# Redesigning a minibinder for a urease operon activator, swap by swap

The target is the AraC/XylS-type helix-turn-helix domain of the urease operon transcriptional activator from Escherichia coli.

Target sequence: QAITHLITQEPQKKWHLDDVAKALFTTPSTLRRHLNREGVSFRQLLLDVRMGMALNYLTFSNYSVFQISHRCGFGSNAYFCDVFKRKYNMTPSQFRLQ

Starting binder sequence: MKTIEEEFEEDLERLKRIIRKLGIRARFMAKDVKKSSNPRYYLRFAISFISQQLENLRKFIEEKVKKYAEKA

Backbone model:
């Protein structure tokens, strides 16, 4: 998935739909139409990608939870931990210790 | 200084933990597909991340194989 690959190359970037469209050599309207066909908002897609990266770091790296939140572009450790726990019913630290 | 045996035990334990976490991630993905009103999106997303997980695991194993080949 080209969008996933693009975001994972610069996860800390403040991605907007227009930025992704430009990087993929398409228009915002074309990209919006694609996302609408998929039934997913750009915001949800971005969150899904960042969470997938966070899970990868928790699995394959020794980075701290703070470092992971920063590297994945979540903006704050508290926000990352809250979203992670709401989605997965465990903290990032608990997941890592499994 | 760690012995080669101690390093192998640590790498094996780390490999076991990685595999366990991949199983947990598989359950997360299955839950997303099952409860979603848009299962086609989540299925595509799951396939993409399964491919990434397999590639990440391949790289981990390759790194360890090279380490032990160099120590032989």
């Amino acid at each position: 998935q080209a969008i996933t690959h693009l975001i994972t190359q610069e996860p800390q970037k403040k991605w907007h739909l227009d930025d992704v469209a430009k990087a993929l050599f398409t228009t915002p309207s074309t990209l919006r139409r694609h996302l609408n066909r998929e039934g997913v908002s750009f915001r949800q897609l971005l969150l899904d990608v960042r969470m997938g990266m966070a899970l990868n770091y928790l699995t394959f790296s020794n980075y701290s939870v703070f470092q992971i939140s920063h590297r994945c572009g979540f903006g704050s450790n508290a926000y990352f931990c809250d979203v992670f726990k709401r989605k997965y019913n465990m903290t990032p630290s608990q997941f890592r210790l499994q | 200084m760690k012995t080669i045996e101690e390093e192998f035990e640590e790498d094996l334990e780390r490999l076991k933990r990685i595999i366990r976490k991949l199983g947990i991630r598989a359950r997360f993905m299955a839950k997303d597909v099952k409860k979603s009103s848009n299962p086609r999106y989540y299925l595509r997303f799951a396939i993409s991340f399964i491919s990434q997980q397999l590639e990440n695991l391949r790289k981990f194993i390759e790194e360890k194989v090279k380490k032990y080949a160099e120590k032989a």

Every structure and every effect on binding described here is predicted by computer, not measured.

## Ile18 to Val, Tyr41 to Ile, Phe45 to Ile

Problem: What do three smaller side chains, spread over both binder helices, do?

Solution: The design ranks lower, so the starting sequence remains the working design. Ile41 loses tyrosine's hydrogen bond to target Asp48, Ile45 leaves target Asp48 and Val49 for Leu45, and Val18 no longer reaches target Thr59. Any of these could contribute.

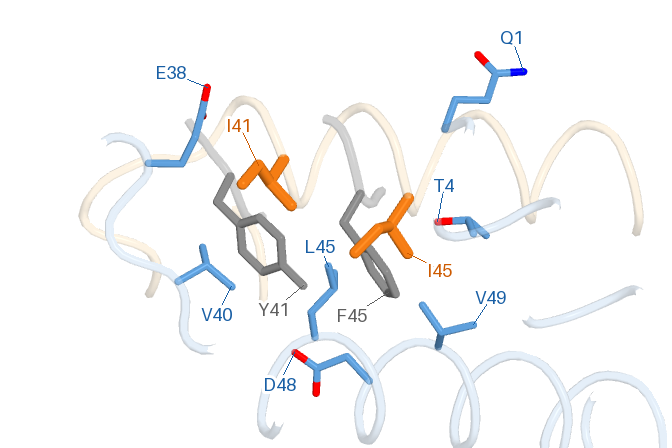
Tyr41 to Ile and Phe45 to Ile, with old side chains gray, new ones orange, and target residues including Leu45 and Asp48 blue. The close-ups each come from a single predicted structure, whose polar contacts are dashed; the discussion ignores those that don't recur across predictions.

## Phe28 to Leu, Met29 to Lys, Asp32 to Ala

Problem: How does the binder take three swaps clustered in its first helix?

Solution: The predicted effect is strongly negative, and the swaps are dropped. Beforehand, Phe28 rests against target Tyr88 and Phe95, Asp32 pairs with target Lys87, and Met29 has no stable partner. Afterwards the binder cannot be placed reliably, leaving no new contacts to interpret.

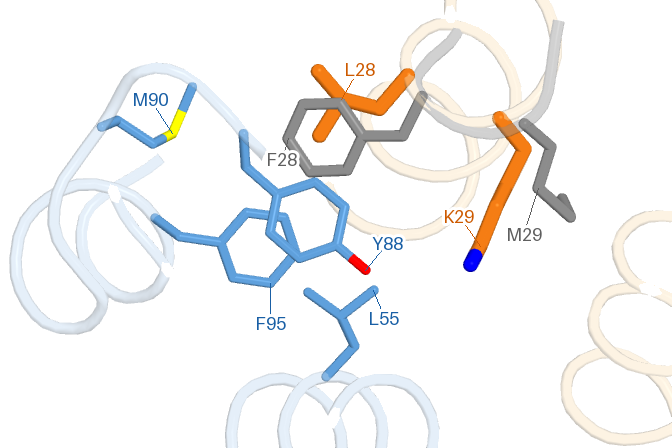
Phe28 to Leu and Met29 to Lys, with target Tyr88 and Phe95.

## Ile24 to Leu, Asn38 to Ser, Lys71 to Leu

Problem: What comes of one swap in each helix and one in the connecting loop?

Solution: This ranks higher and becomes the working design. Leu24 keeps isoleucine's contacts with target Phe95 and Gln98. Ser38 sits against target Gly39, retaining one of asparagine's two hydrogen bonds to the target backbone, while binder position 71 stays off the interface. These small differences do not explain the gain.

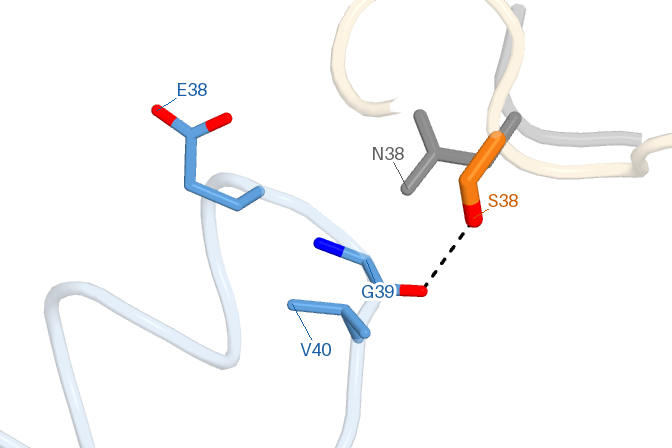
Asn38 to Ser, beside target Glu38, Gly39 and Val40.

## Lys21 to Leu, Ala26 to Val, Lys34 to Arg

Problem: Does a more hydrophobic first helix suit the target?

Solution: The design ranks lower and is set aside. Leu21 still touches target Thr59 and Phe95 but cannot make lysine's hydrogen bond to the backbone of target Arg96. The other two positions make no lasting contact, so that bond is a plausible, unproven cause.

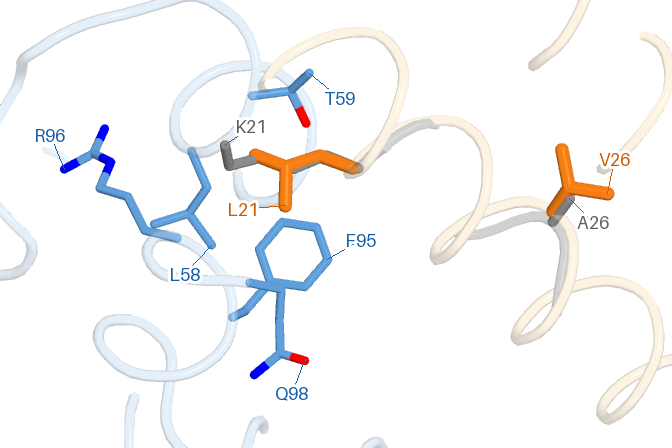
Lys21 to Leu and Ala26 to Val, with target Thr59, Phe95 and Arg96.

## Asp32 to Ala

Problem: What happens when this first-helix acid alone becomes alanine?

Solution: The ranking is essentially unchanged, and Asp32 stays. Alanine gives up the salt bridge to target Lys87, suggesting that the pair adds little, as is common when water competes for both charges.

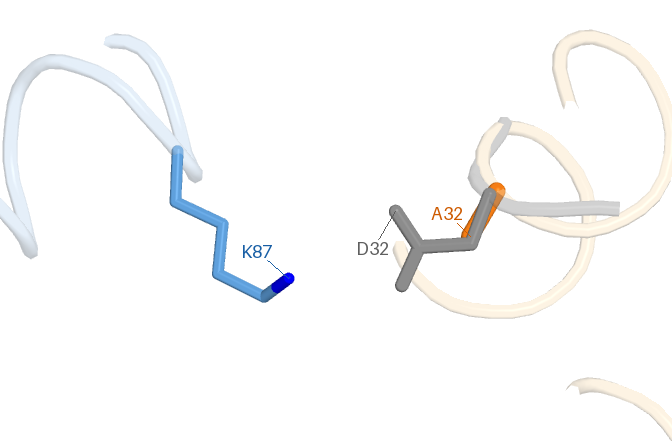
Asp32 to Ala, opposite target Lys87.

## Tyr41 to Val

Problem: Can valine stand in for this second-helix tyrosine?

Solution: The predicted effect is negative, so tyrosine remains. Its ring lies against target Val40 and Leu45, and it hydrogen bonds to target Asp48. Valine touches only target Glu38 and Val40, apparently too short to span the patch.

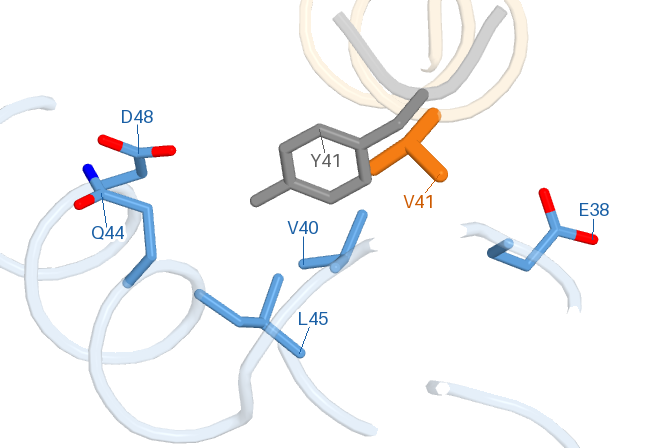
Tyr41 to Val, with target Val40, Leu45 and Asp48.

## Gln52 to Tyr

Problem: What does an aromatic ring do farther along the second helix?

Solution: It ranks about level and is not kept. Glutamine hydrogen bonds to target Asn56, whereas tyrosine bonds to and leans on target Thr8. One interaction seems to replace the other.

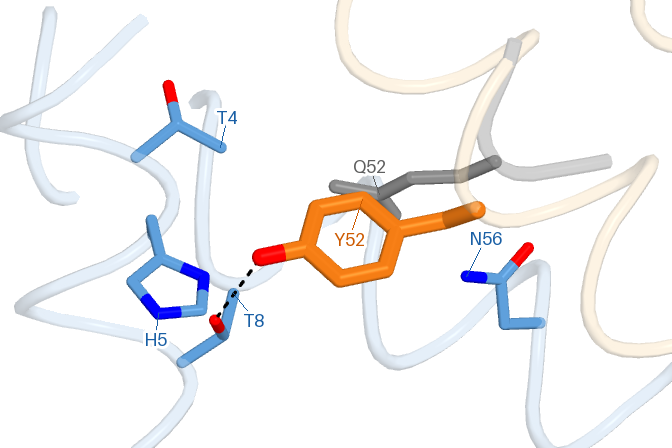
Gln52 to Tyr, with target Thr8 and Asn56.

## Asp32 to Glu

Problem: Does a longer acid at this first-helix position matter?

Solution: The predicted effect is neutral, and aspartate stays. Glutamate preserves the salt bridge to target Lys87. Together with the alanine result, this points to a tolerant position.

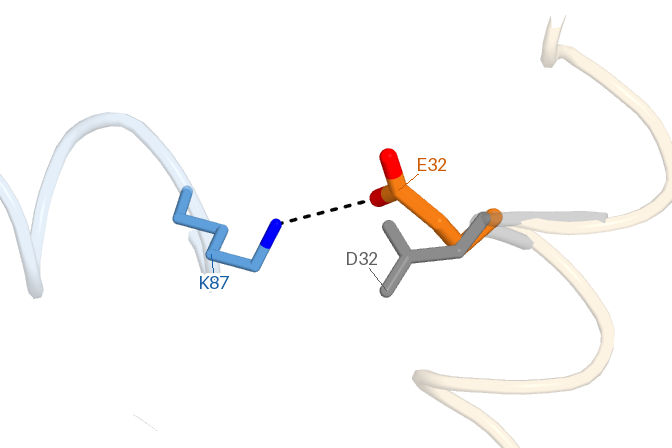
Asp32 to Glu, opposite target Lys87.

## Asn56 to Leu

Problem: How does leucine compare with the similarly sized asparagine in the binder's second helix?

Solution: It ranks slightly higher and joins the working design. Leu56 keeps the contact with target Phe60 and adds one with target Asn56, while binder Leu57 also meets that phenylalanine. The extra packing may account for the small gain.

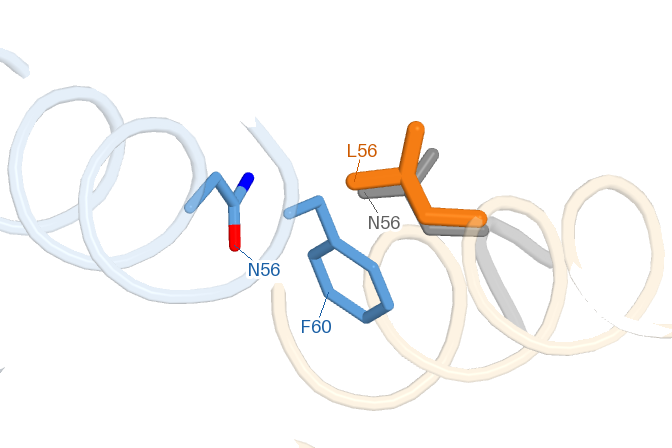
Binder Asn56 to Leu, beside target Asn56 and Phe60.

## Ile18 to His, Leu56 to Trp, Leu57 to Val

Problem: What follows from two new rings and one shorter side chain across the helices?

Solution: The design ranks far lower and is discarded. All three original residues touch target Phe60. His18 and Trp56 still do, and His18 adds a hydrogen bond to the backbone of target Thr59. However, binder Val57, Leu22 and Arg14 all lose hold of Phe60. Disrupted packing around that ring is a likely cause, though no single swap can be blamed.

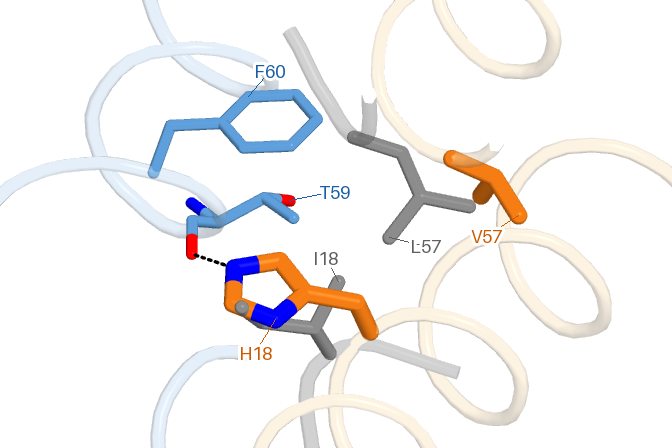
Ile18 to His and Leu57 to Val, with target Thr59 and Phe60.

## Tyr41 to Ile

Problem: How does isoleucine, one carbon larger than valine, fare at this second-helix site?

Solution: The predicted effect is large and negative, so Tyr41 stays. Isoleucine retains only target Val40, losing target Leu45 and the hydrogen bond to target Asp48. Hydrophobic character alone appears insufficient here.

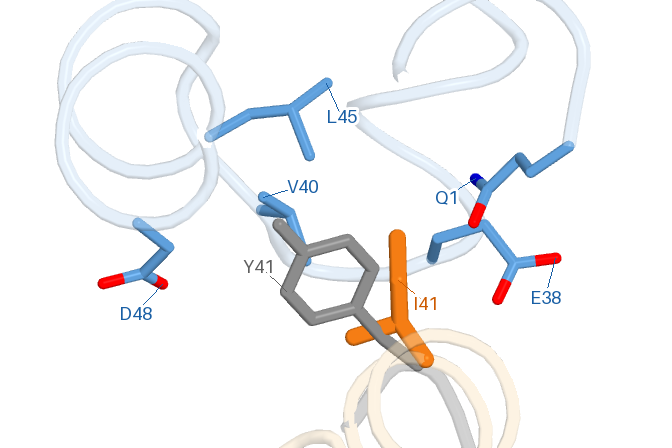
Tyr41 to Ile, with target Val40, Leu45 and Asp48.

## Ser38 to Asn

Problem: What if the binder's loop regains its original asparagine?

Solution: The ranking hardly moves, and serine is retained. Here serine hydrogen bonds to the backbone of target Glu38 and Gly39, and asparagine only to Gly39. The earlier three-swap gain may therefore owe more to binder Leu24 or Leu71, though neither is tested alone.

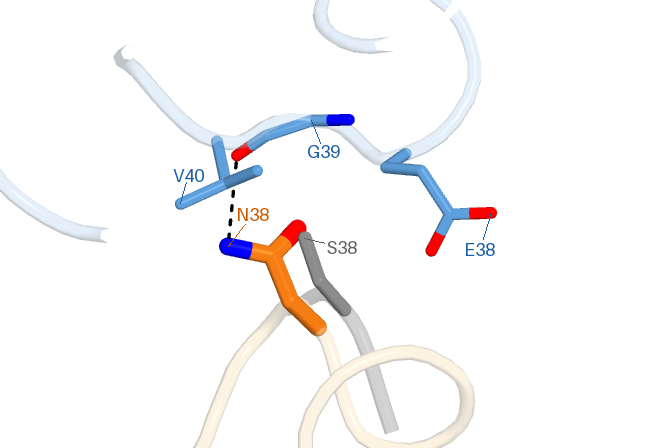
Ser38 to Asn, beside target Glu38 and Gly39.

## Gly23 to Glu, Arg25 to Gln, Phe49 to His

Problem: What do two charge changes in the first helix and a polar ring in the second bring?

Solution: The predicted effect is positive, and all three enter the working design. Gln25 stays against target Leu55 and Phe95, trading arginine's hydrogen bonds to target Gly52 and Asn56 for one to Thr59. His49 keeps target Gly52 and exchanges target Thr4 for Leu55. Glu23 has no stable partner, but may steady the helix better than flexible glycine. The credit cannot be divided.

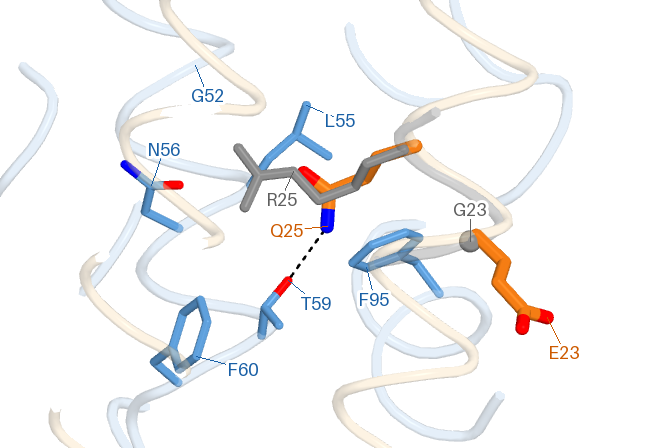
Arg25 to Gln and Gly23 to Glu, with target Leu55, Asn56, Thr59 and Phe95.

## Phe28 to Leu

Problem: Does this first-helix position need its aromatic ring?

Solution: Leucine ranks about the same, and Phe28 stays. The smaller side chain loses target Phe95 but keeps target Tyr88, which seems sufficient. Neither this swap nor Asp32 to Ala reproduces their earlier steep drop, leaving Met29 to Lys, the combination or the different surrounding sequence as possible causes.

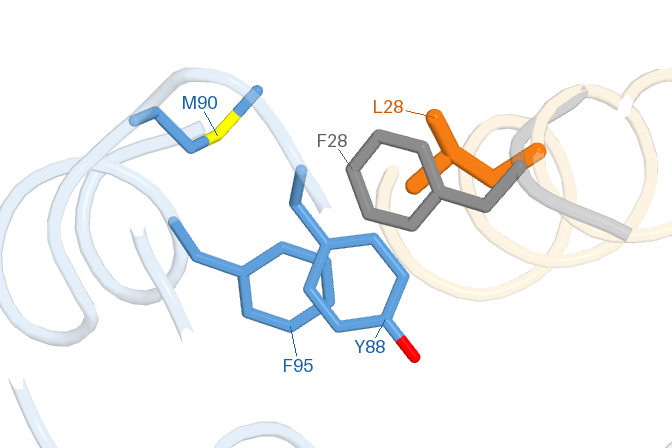
Phe28 to Leu, with target Tyr88, Met90 and Phe95.

## Asp32 to Ser, Tyr42 to Glu, His49 to Phe

Problem: What if the first helix loses an acid while the second gains one and recovers its phenylalanine?

Solution: There is no clear predicted change, and none is kept. Ser32 only grazes target Lys87, and Glu42 replaces a hydrogen bond to target Asp48 with a nearby like charge. Phe49 adds contact with target Asn56. The effects may be small or may cancel.

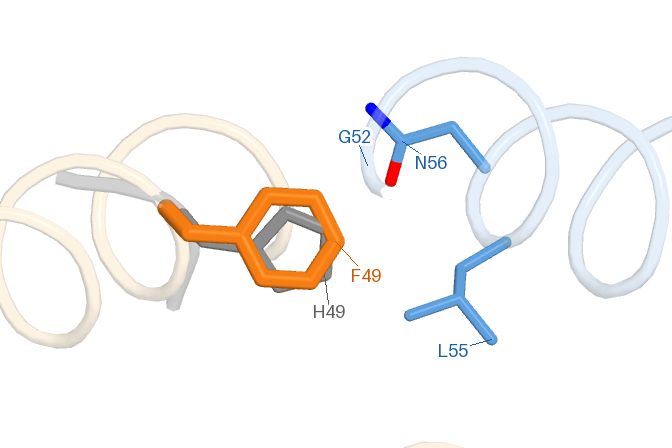
His49 to Phe, with target Gly52, Leu55 and Asn56.

## Arg17 to Met, Arg20 to Tyr, Gln25 to Leu

Problem: How does the first helix fare with three less polar side chains?

Solution: It ranks lower, leaving the working design as it is. Met17 loses arginine's hydrogen bonds to the backbone of target Arg96 and Leu97. Leu25 keeps its packing but cannot bond to target Thr59, while Tyr20 still bonds to target Gln98. The missing polar contacts may explain the drop.

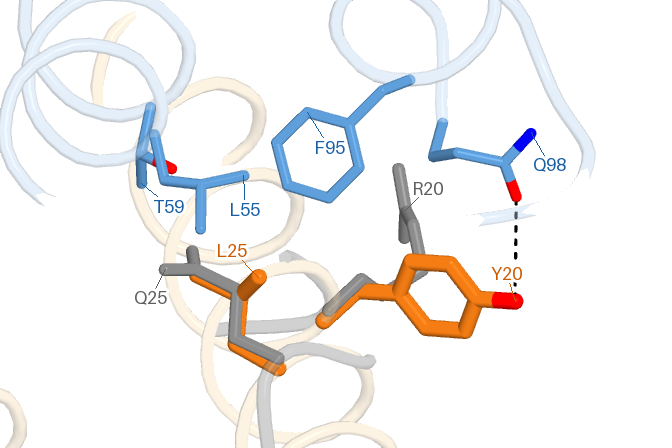
Gln25 to Leu and Arg20 to Tyr, with target Leu55, Thr59 and Gln98.

## Tyr41 to Leu

Problem: Can leucine, which favors helices more than valine or isoleucine does, replace this tyrosine?

Solution: The design ranks lower, and Tyr41 remains. Leucine touches target Val40 but misses Leu45 and Asp48, as the other replacements do. The shared shortcoming appears to be reach and hydrogen bonding rather than helix stability.

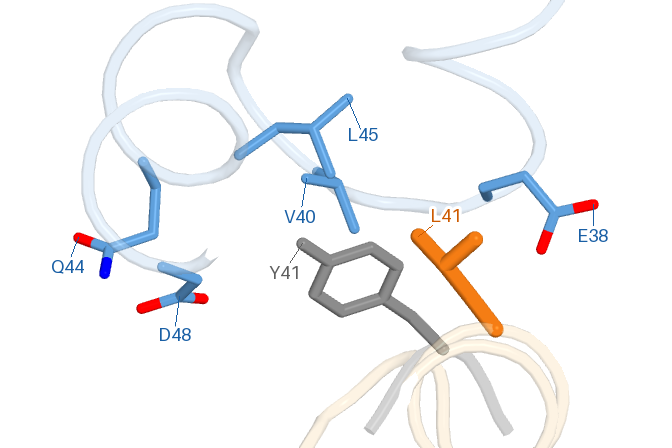
Tyr41 to Leu, with target Val40, Leu45 and Asp48.

## Tyr42 to His

Problem: What happens when the neighboring second-helix tyrosine becomes histidine?

Solution: The ranking holds steady, and the swap is not adopted. Histidine loses the hydrogen bond to target Asp48 and finds no stable substitute. That contact comes and goes across designs, so it is probably secondary.

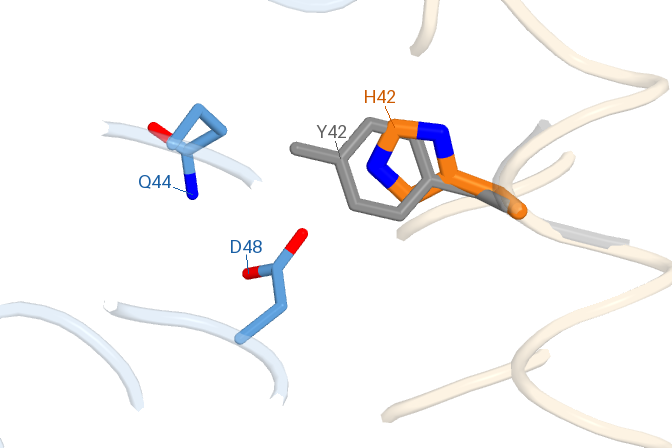
Tyr42 to His, near target Gln44 and Asp48.

## Leu56 to Asn

Problem: What does restoring this second-helix asparagine do in the present working design?

Solution: The predicted effect is slightly positive, and the swap is kept. Binder Asn56 still touches target Phe60 and now hydrogen bonds to target Asn56, which loses its bond to binder Gln52. The opposite swap also gives a slight gain earlier, so any preference is weak and may depend on the intervening swaps.

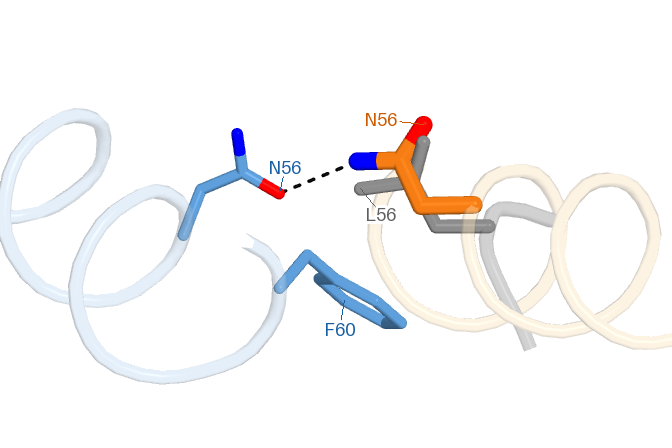
Binder Leu56 to Asn, beside target Asn56 and Phe60.

## The resulting design

This last working design is the best overall, ranking far higher than the start, with a confidently predicted interface. It carries Gly23 to Glu, Ile24 to Leu, Arg25 to Gln, Asn38 to Ser, Phe49 to His and Lys71 to Leu.

Final binder sequence: MKTIEEEFEEDLERLKRIIRKLELQARFMAKDVKKSSSPRYYLRFAISHISQQLENLRKFIEEKVKKYAELA

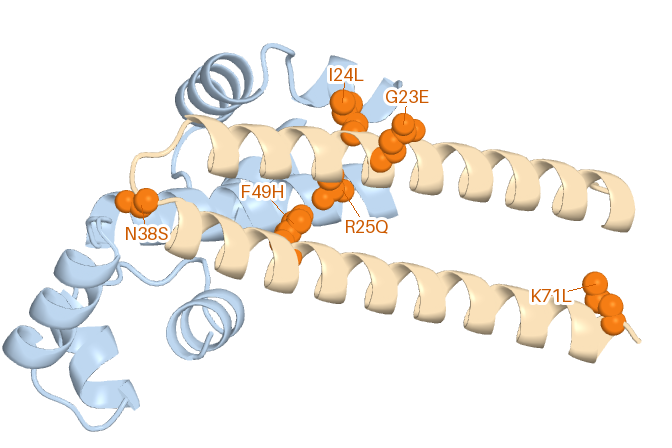
The whole final complex, with the target pale blue, the binder pale orange, and side chains that differ from the start as orange spheres.

## What this target wants from a binder

The predictions most clearly favor tyrosine at binder position 41, spanning target Val40 and Leu45 and hydrogen bonding to Asp48. No other aromatic residue is tried, so the roles of ring and hydroxyl remain unseparated.

Grouped swaps suggest further preferences. Target Phe60 suits aliphatic neighbors such as binder Ile18, Leu22 and Leu57. The target backbone at Arg96 and Leu97 suits long hydrogen bond donors such as binder Arg17 and Lys21. At binder position 25, glutamine combines packing against target Leu55 and Phe95 with a bond to Thr59.

Binder positions 28, 32, 38, 42 and 52 tolerate the single swaps tried, and position 56 accepts leucine or asparagine. The predictions argue against shrinking Tyr41 to an aliphatic residue, reshaping several side chains around target Phe60 at once, and replacing the first helix's hydrogen bond donors with hydrophobic residues.